Designing a minibinder for a Methylobacterium protein

The target is the Halobacterial output domain-containing protein from Methylobacterium.

Target sequence: MSYTVEITIAEPASTDEEVETRMYQLPDPYETVASASEAAAVHIASLNLKPAAVIYSVFDREGFTVASSVEELAEAG

Starting binder sequence: SPPEQAAAFKRLLGIVKGLYEKLKGKSEEIAALADEIREFERVAEEENPREIEAADVVLSRVFAFLLENA

All structures and effects on binding described here are computed predictions, and none has been checked by measurement.

1. Q: In the binder's third helix, A64 rests on target V19, and L67 on target A52, A53 and I55. What does A64E/L67F do? A: The calculation strongly disfavors it and finds no reliable bound arrangement. A charge or a bulky ring may fit this nonpolar surface poorly, though neither change is tested alone. The starting design remains the current lead.

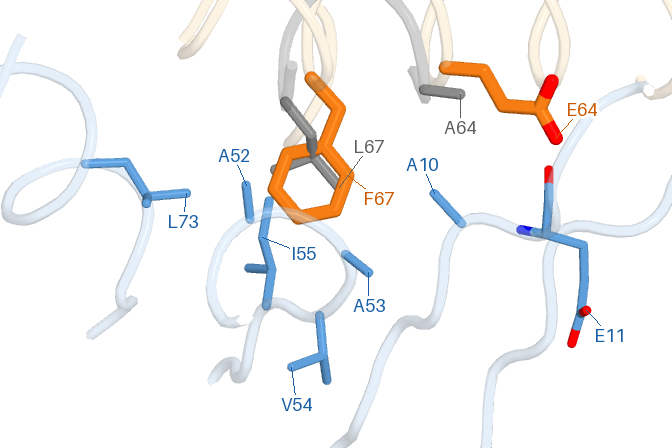
A64E/L67F near target A10, A53 and I55, with old side chains gray, new ones orange and target residues blue. The close-ups each come from a single predicted structure, whose polar contacts are dashed; the text goes by what most predictions agree on, which may be fewer bonds.

2. Q: Binder F63 spans target T8, A10, T21 and I55. How does F63L fare? A: It is expected to hurt and is dropped. Leucine reaches only target A10, and binder A70 loses target L73. The broad ring probably covers more of these strands than leucine can.

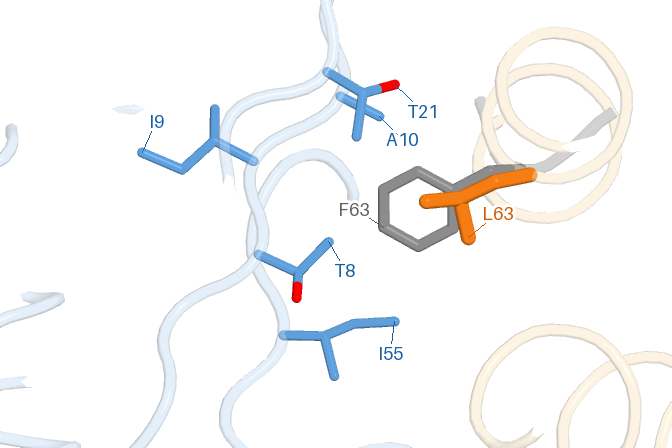
F63L with target T8, A10, T21 and I55.

3. Q: What about L67V, where the binder's leucine meets target A52, A53 and I55? A: The predicted effect is negative, so leucine stays. Valine touches target A53 and L73, while binder F63 trades target T21 for A53. The shorter side chain seems to disturb the local fit.

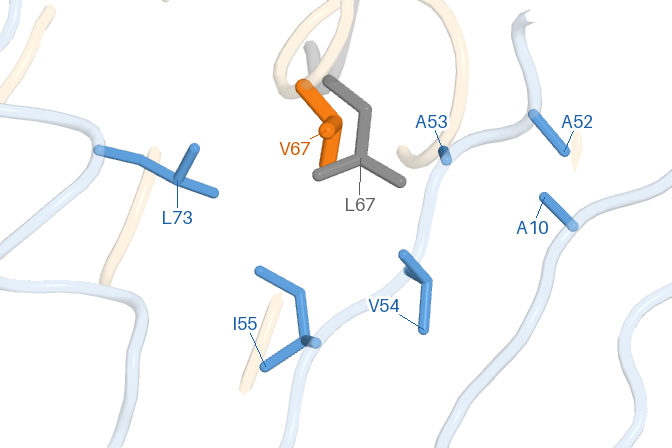
L67V with target A52, A53, I55 and L73.

4. Q: In the binder's first helix, L12 lies against target T21. What follows from L12Y? A: This candidate is expected to hurt badly and is discarded. The binder cannot be placed with confidence, perhaps because there is too little room for tyrosine's rigid ring.

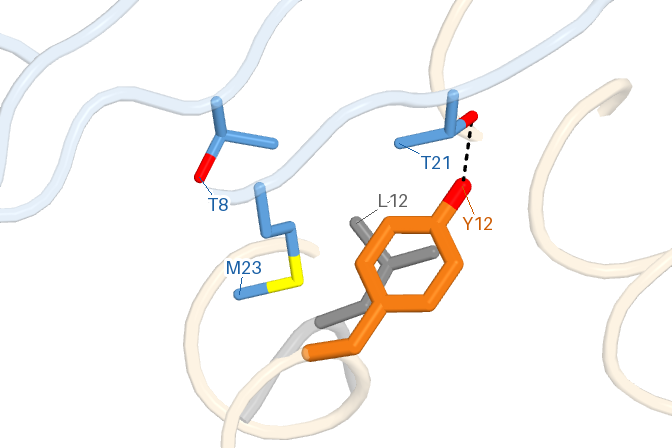
L12Y beside target T8, T21 and M23.

5. Q: One turn away, binder A8 only grazes target M23. What does A8R do? A: The calculation favors it, and it becomes the current lead. Arginine lies along target M23 and hydrogen-bonds to the backbone of target T21, although binder S60 loses target V19. A long carbon stem with a polar tip plausibly suits both partners.

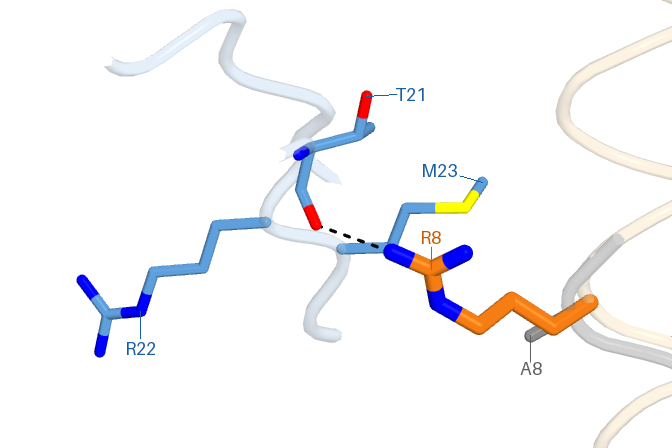
A8R beside target T21, R22 and M23.

6. Q: Neither K26 in the binder's first helix nor A54 in its third touches the target steadily. How does K26R/A54E compare? A: The predicted effect is positive, and both changes carry forward. R26 just brushes target G77 and E54 makes no lasting contact, so the contacts neither explain the gain nor assign it.

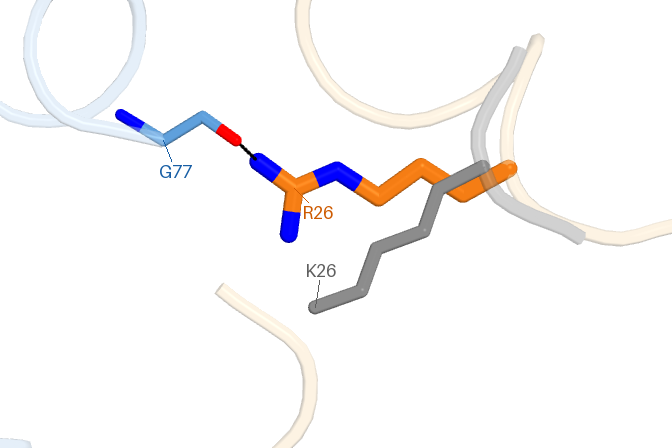
K26R near target G77.

7. Q: In the first helix, binder I15 sits on target T8 and I55, and binder L19 on target V70. What happens with I15R/L19G? A: The predicted effect is strongly negative, and the pair is rejected. No dependable complex emerges. Arginine may bury a charge, while glycine removes a nonpolar side chain and may loosen the helix.

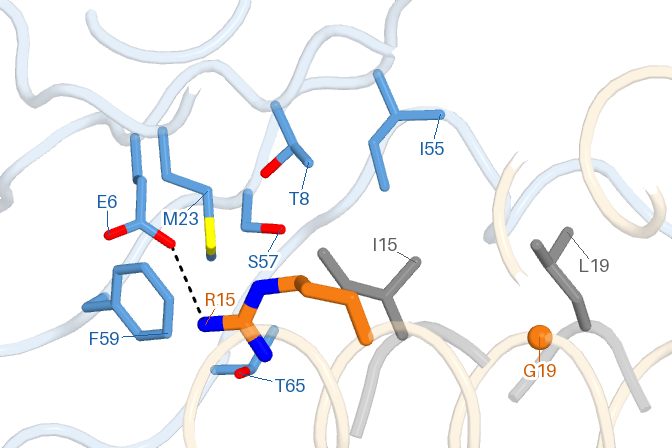
I15R/L19G with target T8, I55 and their neighbors.

8. Q: Binder F63 covers target T8, A10, T21 and I55, and binder A64 meets target V19. What comes of F63V/A64F? A: It is disfavored by the calculation and set aside. F64 reaches target A10, P12 and V19, but V63 merely skims A10, and binder K22 loses a contact with target A74. A ring next door apparently cannot replace the one at 63.

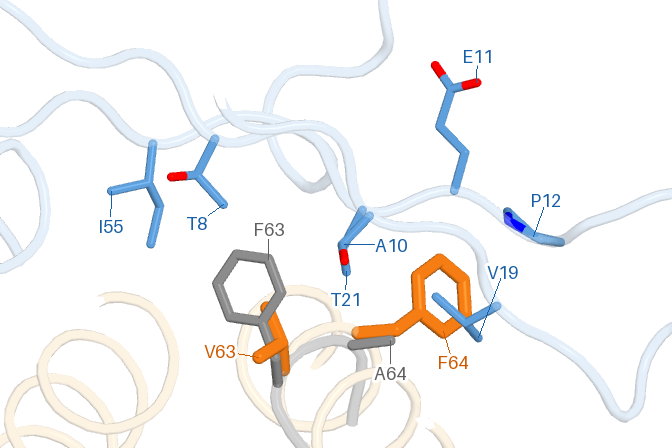
F63V/A64F with target T8, A10, P12, V19 and I55.

9. Q: Binder L12 now touches target T21 and M23, while binder R26 brushes target G77. What does L12M/R26K do? A: The pair is expected to hurt greatly, so the current lead stands. M12 keeps both partners and adds target T8, while K26 has no stable contact. These small differences do not explain so large a predicted loss.

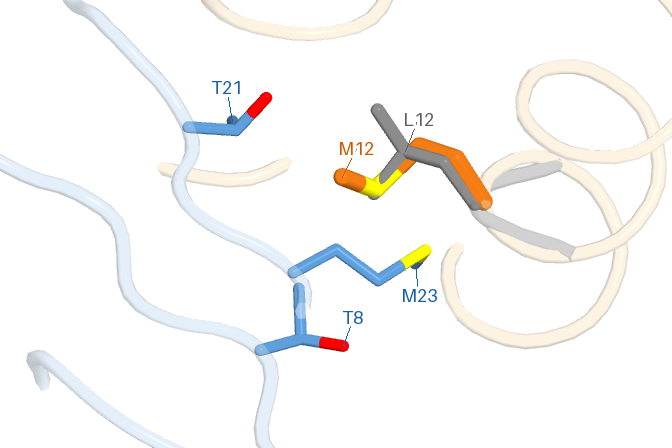
L12M beside target T8, T21 and M23.

10. Q: R11, in the binder's first helix, forms a salt bridge with target E6 and leans on target F59, while R61, in its third, has no steady partner. How does R11Q/R61E fare? A: It is heavily disfavored by the calculation and dropped. Q11 touches target M23 and F59, and E61 meets target V19, but the bridge is gone and binder L12 loses M23. The missing charge pair is a likely cause, though E61 may also be unwelcome on this acidic target.

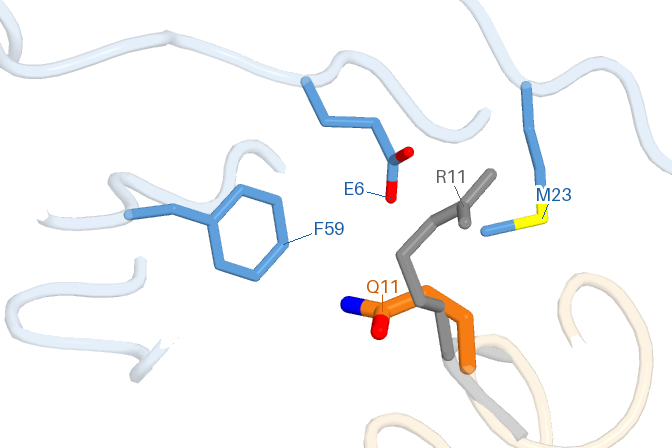
R11Q with target E6, M23 and F59.

11. Q: Binder R8 contacts target M23 and the backbone of target T21. What is the effect of R8N? A: The predicted effect is negative, and arginine is kept. Asparagine hardly reaches M23 and seems too short for the hydrogen bond. Binder R11 also slips off target F59.

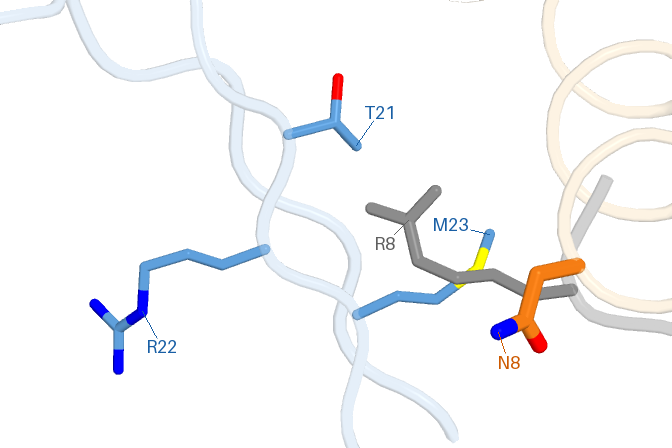
R8N beside target T21, R22 and M23.

12. Q: D35, in the binder's second helix, has no regular contact with the target. What does D35E do? A: The prediction is essentially unchanged, so D35 stays. Glutamate finds no partner either, and keeping the same charge away from the interface probably alters little.

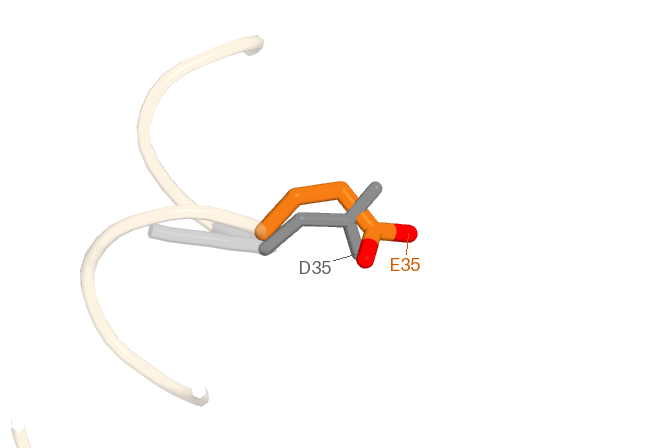
D35E, with no target residue near enough to draw.

13. Q: What about R11F, at the binder arginine that pairs with target E6 and touches target F59? A: The calculation sharply disfavors it, and it is not adopted. The binder has no trustworthy placement. Phenylalanine, like glutamine, cannot form the salt bridge, which suggests that the positive charge matters here.

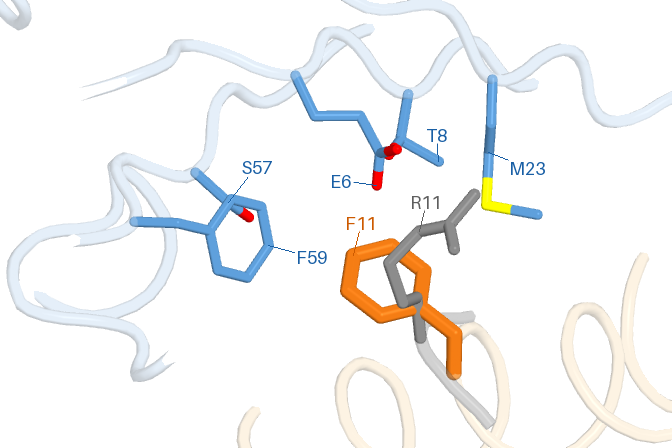
R11F with target E6, M23 and F59.

14. Q: Binder R8 engages target T21 and M23, and binder A64 rests on target V19. How does R8V/A64M compare? A: It is expected to hurt, leaving the current lead in place. M64 spreads over target A10, E11, P12 and V19, but V8 lacks the hydrogen bond and scarcely meets M23. The loss at 8 may outweigh the added packing, although the two are not separated.

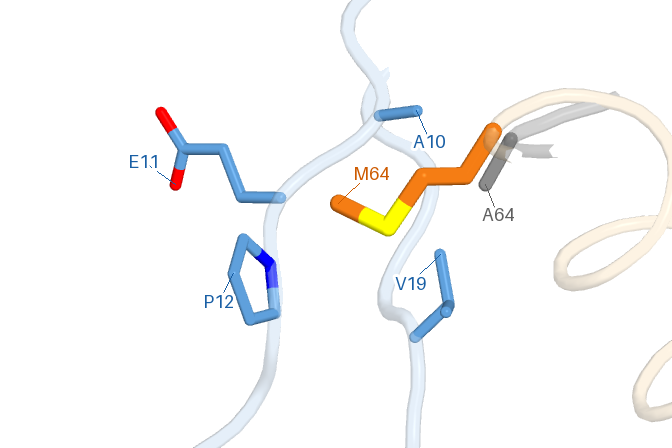
A64M with target A10, E11, P12 and V19.

15. Q: Binder K22, in the first helix, forms a salt bridge with target E71 and touches target A74. What does R8L/K22R do, which also replaces the arginine on target T21 and M23? A: The predicted effect is large and negative, so neither change is kept. R22 retains lysine's contacts and adds target V70, while L8 loses the hydrogen bond and only grazes M23. Position 8 probably contributes, but R22 may share the blame.

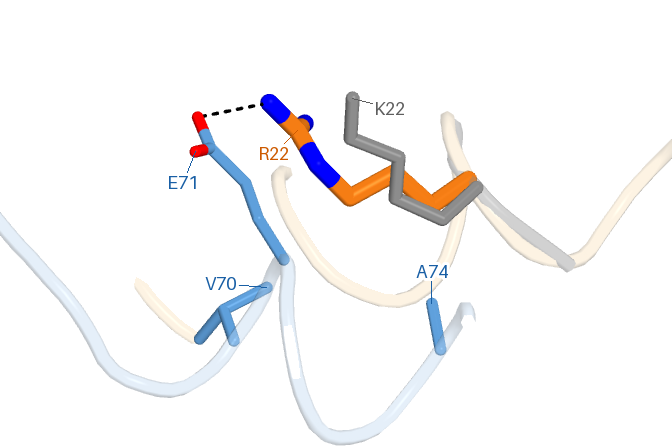
K22R with target V70, E71 and A74.

16. Q: G14, in the binder's first helix, makes no consistent target contact. What follows from G14N? A: It is expected to help and joins the current lead. Asparagine has no steady partner either, so contacts do not account for the gain. Replacing a flexible glycine might stabilize the helix.

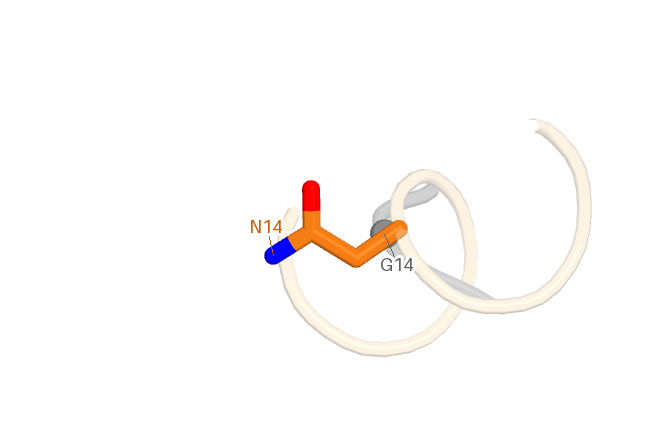
G14N, with no target residue close enough to show.

17. Q: One turn along, binder G18 lightly touches target V70. How does G18R fare? A: The calculation is about neutral, and G18 stays. Arginine meets target T65 and V70 and forms a salt bridge with target E71, while binder N14 gains a hydrogen bond to T65. The cost of ordering and dehydrating these polar groups may cancel their benefit.

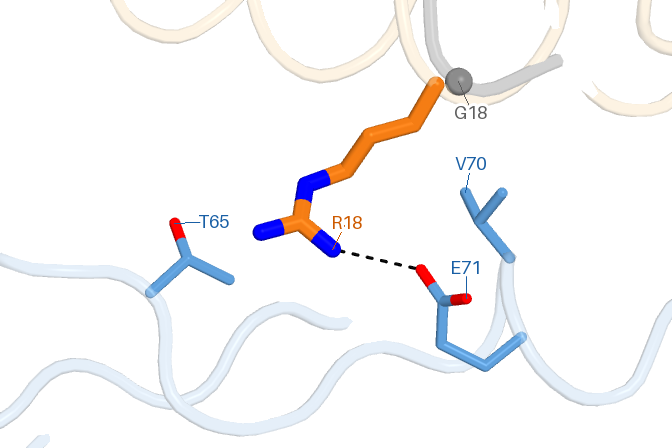
G18R with target T65, V70 and E71.

The best design overall is candidate 16, which carries A8R/G14N/K26R/A54E. The calculation strongly favors it over the start and models its interface with confidence.

Final binder sequence: SPPEQAARFKRLLNIVKGLYEKLKGRSEEIAALADEIREFERVAEEENPREIEEADVVLSRVFAFLLENA

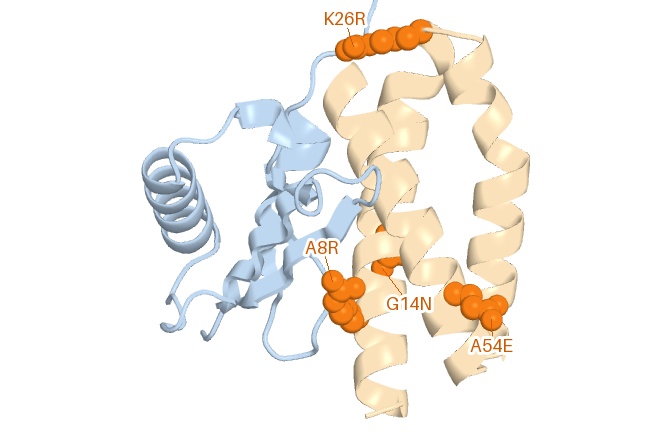
The whole final complex, with the target pale blue, the binder pale orange and the side chains that differ from the start as orange spheres.

The predictions favor a nonpolar core on the binder's first and third helices. An aromatic ring at binder 63 covers target T8, A10, T21 and I55. Around it, binder L12 meets target T21 and M23, I15 meets target T8 and I55, L19 meets target V70, A64 meets target V19, and L67 meets target A52, A53 and I55.

At the rim, they favor long, positively charged side chains: binder R8 for target M23 and the T21 backbone, and binder R11 for target E6. In the final model, binder K22 also pairs with target E71, and binder R26 reaches target A76 and the A74 backbone, though neither position is tested alone. Asparagine is preferred to glycine at binder 14.

The calculation argues against shrinking binder 63 or 67, putting tyrosine at 12, or replacing arginine at 8 or 11. Paired changes that bring charge into the core are also disfavored, and extra contacts alone are no assurance of better predicted binding.